# A minibinder on the helical surface of a Eubacteriales phosphoesterase

The most distinctive residue of this site is a proline set within a helix, its nonpolar ring offered to the binder. It belongs to the target, a phosphoesterase from Eubacteriales, and shares the surface with leucines, another proline and acidic side chains. All structures here are computed, and every shift in binding comes from prediction, with no measurement behind it.

Target sequence: MIKIAVLSDTHNLLRPQVLEIAAGCQAIIHAGDFSRESVLDAFRPLGNIYVVRGNNDQSWAGYLKDTLRFQIGGIRFFLTHNKKDVDRRLDDVDVVIFGHSHKYFQQMIDGRLWLNPGSCGYSRFGGEVTMAVMEIDENSRTWAVEKIVLPLERMQ

Starting minibinder, 87 residues: QLLRLRPERGGVPAATVLAEVERIAEEGRGVSPPDAVIRRVAADLRRRGYDVSYEPQPGASPGSWLTYFLIMVKAVLRKIAARQARQ

Predicted complex (target, then binder):
Amino acid sequence: MIKIAVLSDTHNLLRPQVLEIAAGCQAIIHAGDFSRESVLDAFRPLGNIYVVRGNNDQSWAGYLKDTLRFQIGGIRFFLTHNKKDVDRRLDDVDVVIFGHSHKYFQQMIDGRLWLNPGSCGYSRFGGEVTMAVMEIDENSRTWAVEKIVLPLERMQ
Amino acid sequence: QLLRLRPERGGVPAATVLAEVERIAEEGRGVSPPDAVIRRVAADLRRRGYDVSYEPQPGASPGSWLTYFLIMVKAVLRKIAARQARQ
Repeated sequence: MIKIAVLSDTHNLLRPQVLEIAAGCQAIIHAGDFSRESVLDAFRPLGNIYVVRGNNDQSWAGYLKDTLRFQIGGIRFFLTHNKKDVDRRLDDVDVVIFGHSHKYFQQMIDGRLWLNPGSCGYSRFGGEVTMAVMEIDENSRTWAVEKIVLPLERMQ
Repeated sequence: QLLRLRPERGGVPAATVLAEVERIAEEGRGVSPPDAVIRRVAADLRRRGYDVSYEPQPGASPGSWLTYFLIMVKAVLRKIAARQARQ
């Protein structure tokens, strides 16, 4: 089993609970909007990271790609920040991960999972703060996704 | 990079070092200033044959940085220990 932390839209609020969950995973996927490089840098020592640039990741993020294709455990991923930027051709994609809206979304559409982990940073207008943990069985090439709702208490 | 942590040649096995990091952190809980706990952990890591460097996350309080530091150190040591167990 491969555990993957799936996050987005941290917006310069790195919650200790988010970092701790990510530290328990073998890989980390972040759909962008770190706002500061130091947020991205906190994830780097925790394992393999797959990241894209979000619209609030300014000049420091020039080295980040806007989209990324990769595989974990034989599952094929397409990662981007805004859903509008998802490629027209997805024949080689099992899971699409995006962010931007700060709203958790998880649905199978045309045989593919579309997943927005929501925002793991600030709550917007009383909305929830979320992330996802994905588990892949690389032998069967199957997966499961758990939504995690984080407490709204401040960092401490 | 906020943390760089690697074993040097002949360093103590990471599983042993991880247990000591947890002991130092627990001893300092609510008793020692955060920066003193960090310095003790770093000194112990170096003494046991690990190359370690770190920089506080900009804008983090000392208590928050200690929390992040310990999470990162333990995560890295767990990964090193897993590699050592496979050898």

The binder lays its third helix across the site. Its T67, Y68, I71 and A75 face the target stretch from L14 to A23, while its M72, V76 and K79 face the region around target P45 and L46. From the binder's loops, L2 meets target D41 and A42, and P58 meets target S38. Each variant is built on the current lead, the best design so far, and compared with it.

## The face of helix 3

The change K79->Y is predicted to impair binding severely. In the starting design, this helix 3 lysine lies against target L46 and G47 and hydrogen-bonds to the L46 backbone. The tyrosine variant cannot be placed on the target with confidence, so its contacts are unknown. A rigid ring is probably a poor substitute for a flexible chain that can bring a charged donor to the backbone. K79 stays.

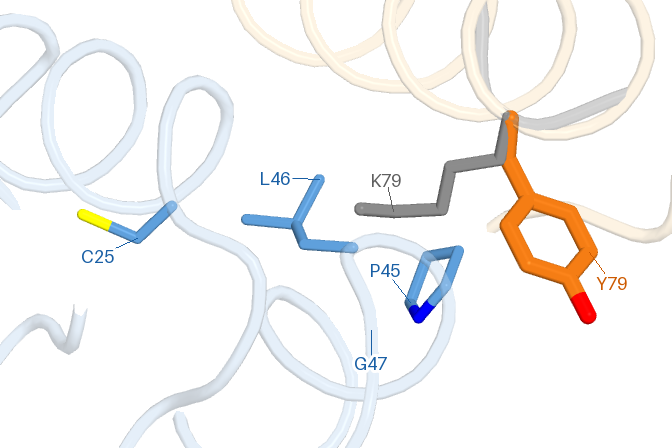
K79->Y is overlaid on the earlier design's pose near target P45, L46 and G47, with the old side chain gray, the new one orange and target residues blue. Here and below, any dashes link polar atoms that lie close in one sampled model; the description keeps to bonds found in a majority of the models.

With M72->L, the design ranks higher and becomes the current lead. The methionine rests on target P45, whereas leucine keeps that contact and also reaches target L19 and L46. Its branched end seems to fit the nonpolar space between the two target helices, tying both sides of the site to one binder residue.

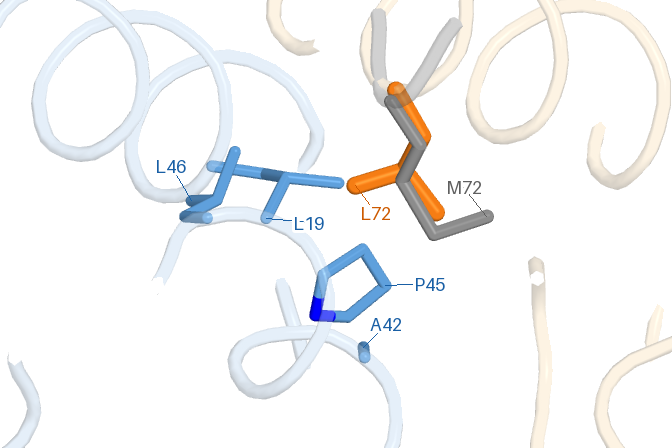
M72->L is shown with target L19, A42, P45 and L46.

Making T67->Y and Y68->L together puts the variant far behind in the prediction. In the current lead, binder T67 touches target P16, while Y68 lies against target L14, P16 and L19 and hydrogen-bonds to the L14 backbone. No reliable arrangement emerges for the variant. A leucine side chain cannot make that bond, and tyrosine at 67 may crowd the proline, but the pair does not separate these effects. Neither change is kept.

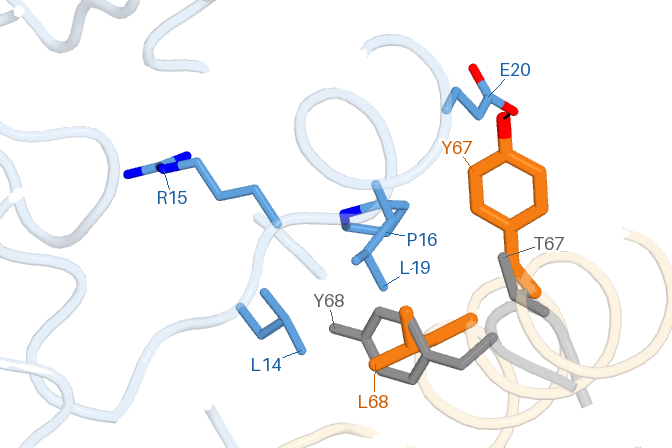
T67->Y and Y68->L appear beside target L14, P16, L19 and E20.

On the next turn of the helix, I71->M is predicted to destabilize the complex greatly. The isoleucine sits against target P16, L19 and E20, and with methionine the binder's placement becomes uncertain. Both side chains are nonpolar, so shape is the likely issue: a compact, branched residue may fill this spot better than a long, flexible one. The current lead keeps I71.

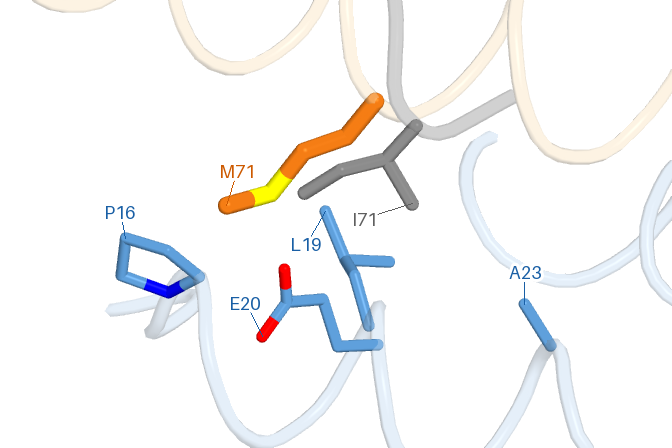
I71->M is drawn with target P16, L19, E20 and A23.

The Y68->D variant ranks far lower and is dropped. It gives up the ring that covers target L14, P16 and L19, along with the hydroxyl that can reach the L14 backbone, and it yields no trustworthy model of the complex. Aspartate is much shorter, and holding its charge against these nonpolar residues would probably cost too much in lost hydration.

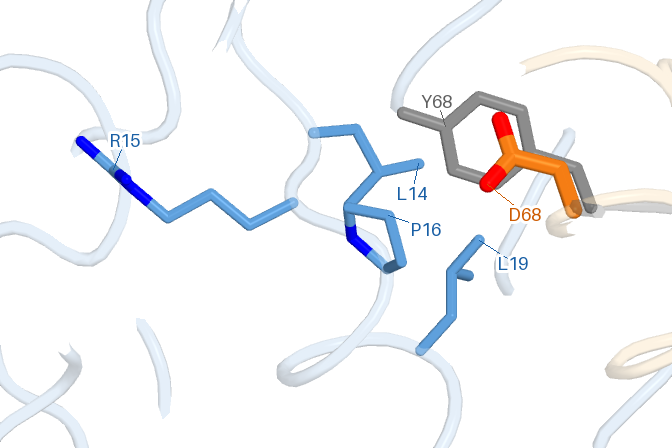
Y68->D is shown near target L14, R15, P16 and L19.

## The loop before helix 3

Q57->K is predicted to improve binding, and it is carried forward. The binder's glutamine only grazes target L14, S38 and V39. Lysine forms a hydrogen bond with target N12 and settles against S38. Its extra reach plausibly turns a loosely engaged loop position into a defined contact with a polar part of the site.

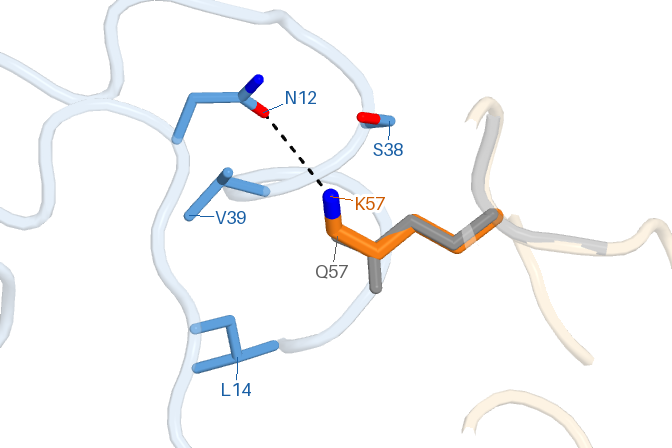
Q57->K is drawn among target N12, L14, S38 and V39.

In the same loop, E55->R comes out ahead in the prediction and gives the next current lead. The glutamate has no persistent contact with the target, while arginine forms a salt bridge with target D41. The reversal of charge suits this acidic neighbour, and the new ion pair is the simplest explanation for the gain.

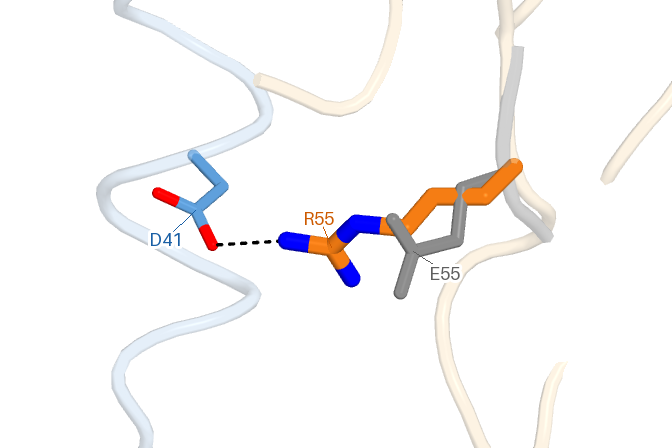
E55->R is shown with target D41.

## Along helix 3 and its flanks

A75->G leaves the ranking about where it is. The binder's alanine sets its methyl group against target A23, and glycine makes only glancing contact with A23 and L46. Elsewhere, binder K57 loses its hydrogen bond to target N12 and picks up contact with L14. The methyl group seems to contribute little, although the shift in the loop complicates that reading. A75 is retained.

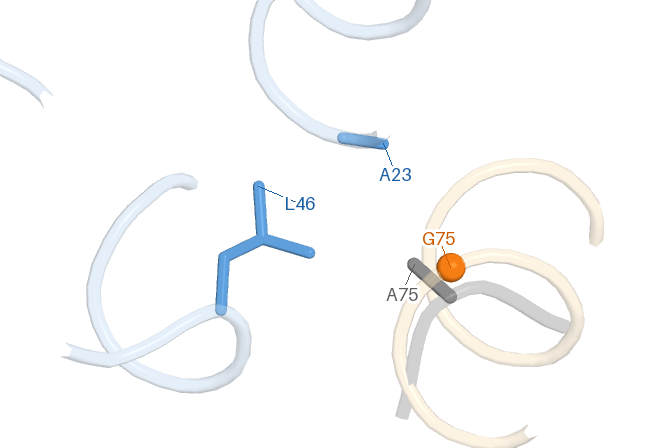
A75->G appears next to target A23 and L46.

The pair L3->V and S64->N comes out roughly level with the current lead and is not adopted. In the binder's first strand, L3 leans on target P45, which the shorter valine scarcely reaches. In helix 3, S64 hydrogen-bonds to target Q156, while asparagine finds no lasting partner. Both contacts look dispensable here. Q156 is the last residue of the target chain shown, and a bond to a potentially mobile chain end may be worth little.

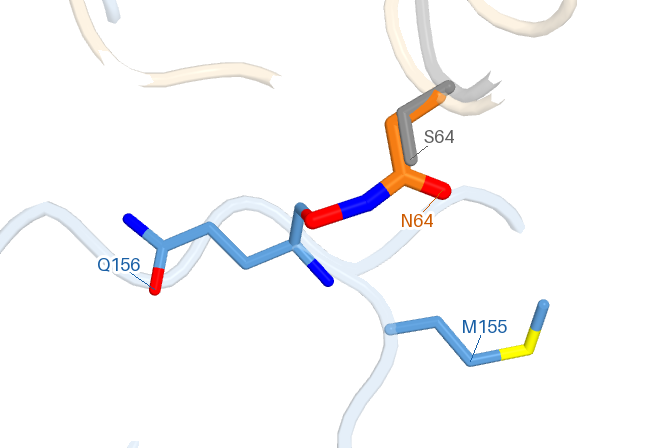
S64->N is drawn beside target M155 and Q156.

K79->N is predicted to destabilize the complex substantially. In the current lead, the lysine lies along target L46 and now donates its hydrogen bond to the backbone of target C25. Asparagine loses that bond and only brushes L46, presumably because it is too short. Binder K57 also loses its contacts with target N12, S38 and V39, which suggests that the disturbance spreads across the interface. The lysine remains.

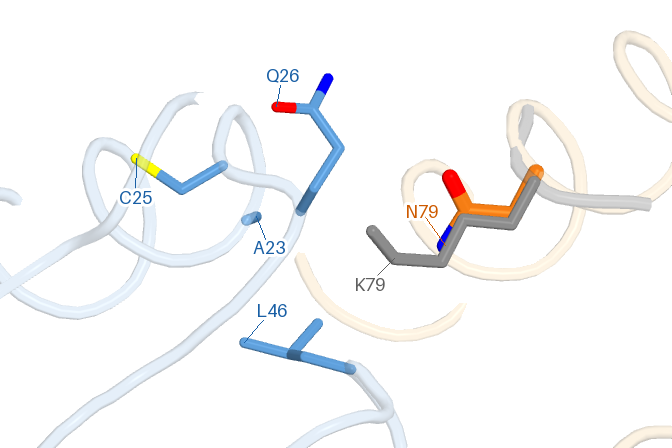
K79->N is shown with target A23, C25, Q26 and L46.

Combining T67->V with K79->G ranks far lower, and both changes are discarded. The original residues contact target P16 and target C25 and L46, respectively, but the variant has no dependable binding geometry to compare. Valine is close to threonine in shape, whereas glycine removes the whole lysine side chain. That and the other results at 79 make glycine the likelier cause, though an effect of the valine cannot be excluded.

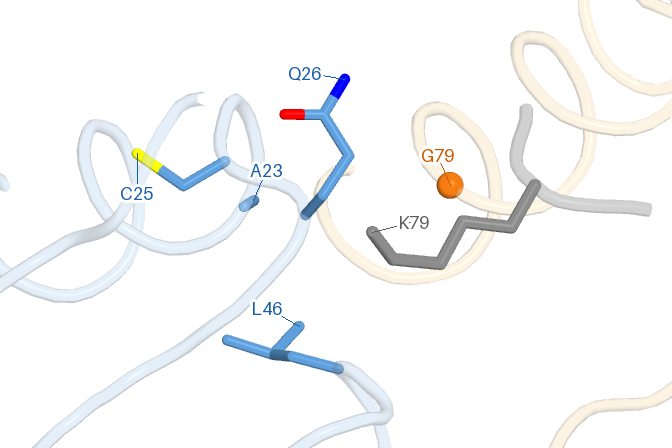
K79->G is drawn near target A23, C25, Q26 and L46.

With Y68->N, the design falls far behind in the prediction, so the tyrosine stays. Asparagine still touches target L19, but the contacts with L14 and P16 are gone, as is the hydrogen bond to the L14 backbone. In the binder's loop, K57 comes away from target V39 and P58 from target S38. Since neutral asparagine fares badly as well as aspartate, charge alone is unlikely to explain this position. Every replacement tried lacks tyrosine's combination of a broad ring and a distant hydroxyl.

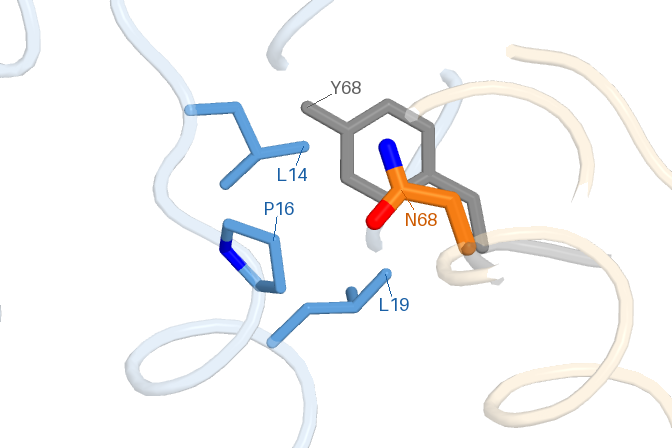
Y68->N appears with target L14, P16 and L19.

Together, S32->E and S64->E are predicted to stabilize the complex, and both enter the current lead. Binder position 32, in a loop, has no consistent target contact before or after. At 64, the hydrogen bond to target Q156 disappears with nothing in its place. The contacts do not explain the gain, and neither glutamate can be credited alone, but the bond to Q156 again appears unnecessary.

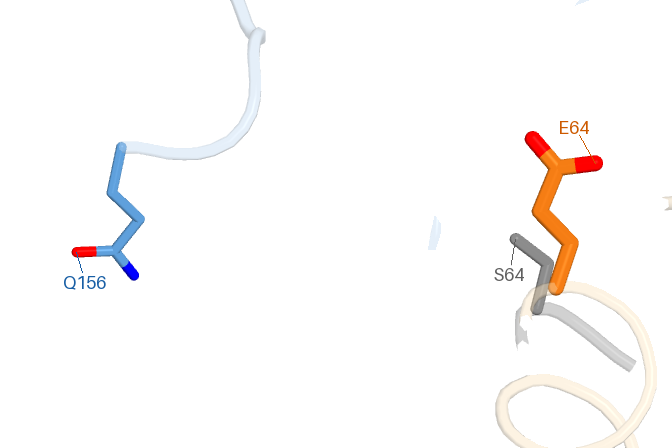
S64->E is shown with target Q156.

## Around target R44, P45 and L46

At the binder's N-terminus, Q1->N makes little difference to predicted binding. Glutamine lies against target R44 and hydrogen-bonds to its backbone. The shorter asparagine keeps the contact but loses the bond. A hydrogen bond from a flexible terminus may offer little over one made with water. The current lead keeps Q1.

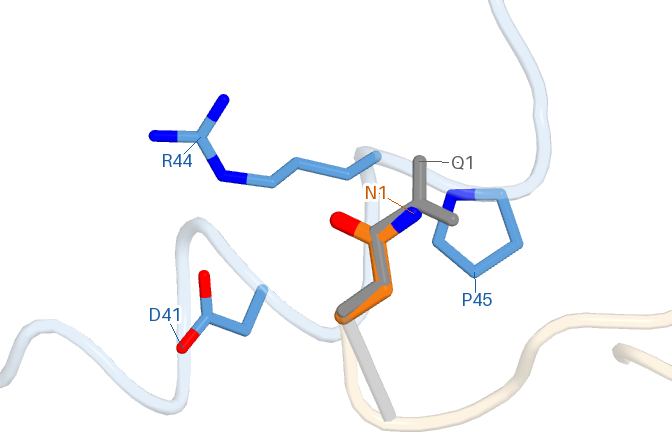
Q1->N is drawn with target D41, R44 and P45.

The K79->R variant ranks about the same as the current lead and does not replace it. Like lysine, arginine rests on target L46 and bonds to the C25 backbone, and it adds hydrogen bonds to the backbones of target A23 and L46. Those bring no evident advantage. Set beside tyrosine, asparagine and glycine, the result suggests that a long, flexible, positively charged side chain is what matters, and either basic residue supplies it.

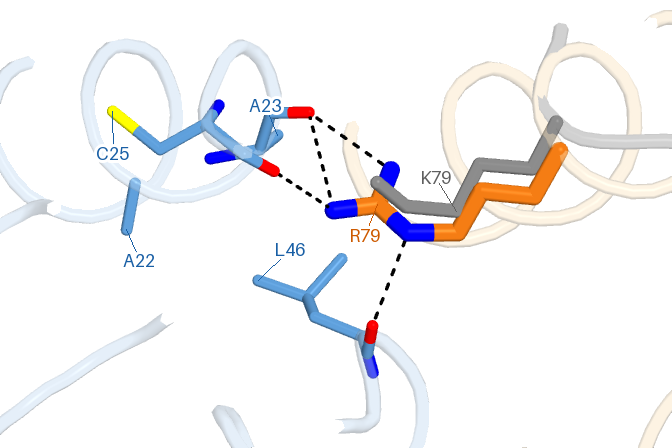
K79->R appears among target A22, A23, C25 and L46.

V76->W is predicted to impair binding sharply and is not kept. At this helix 3 position, valine and tryptophan both contact target P45, so the differences lie nearby. Binder K79 gains a hydrogen bond to the P45 backbone, but the binder's N-terminus loosens: Q1 no longer rests against target R44, L2 loses its backbone-to-backbone hydrogen bond with target D41, and L3 leaves P45. The bulky indole probably occupies the proline at the expense of that neighbouring segment.

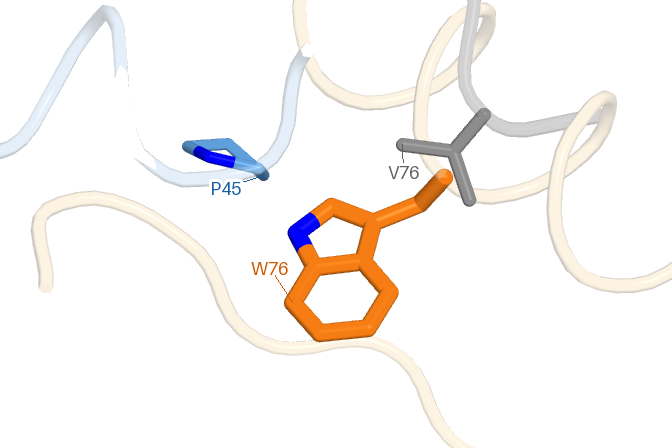
V76->W is shown against target P45.

## The whole interface

The best design overall carries S32->E, E55->R, Q57->K, S64->E and M72->L. It ranks far higher than the start, and its interface is predicted with confidence.

Final sequence: QLLRLRPERGGVPAATVLAEVERIAEEGRGVEPPDAVIRRVAADLRRRGYDVSYRPKPGASPGEWLTYFLILVKAVLRKIAARQARQ

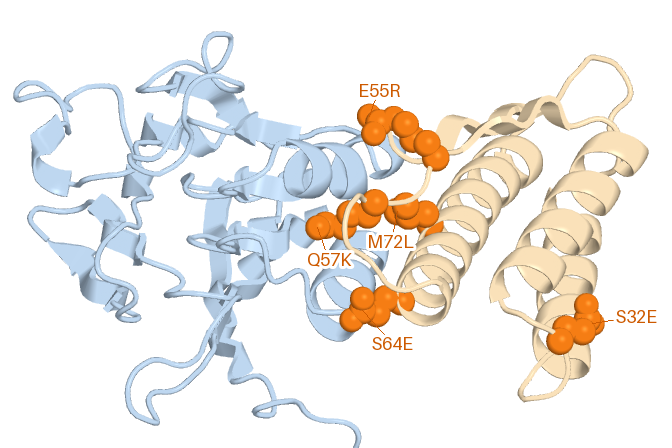
The final complex is shown with the target pale blue, the binder pale orange and the side chains that differ from the start as orange spheres.

The predictions favor a binder helix with closely fitted nonpolar side chains over target P16, L19, P45 and L46. That means isoleucine at binder position 71 and leucine at 72, each preferred to methionine, and a compact valine at 76. Position 75 accepts alanine or glycine. On either side of this core, the favored residues combine packing with a hydrogen bond to the target backbone: tyrosine at 68 for target L14, and lysine or arginine at 79 for target C25.

In the binder's loop, the predictions favor long basic side chains, with R55 pairing with target D41 and K57 reaching target N12. The binder's N-terminus lies along target D41 to P45 and tolerates modest shortening of the side chains at 1 and 3. Glutamates at 32 and 64 are favored as a pair, for no reason visible in the contacts. The choices to avoid are short polar or acidic residues at 68, methionine at 71, a residue as bulky as tryptophan at 76, and short or aromatic replacements at 79.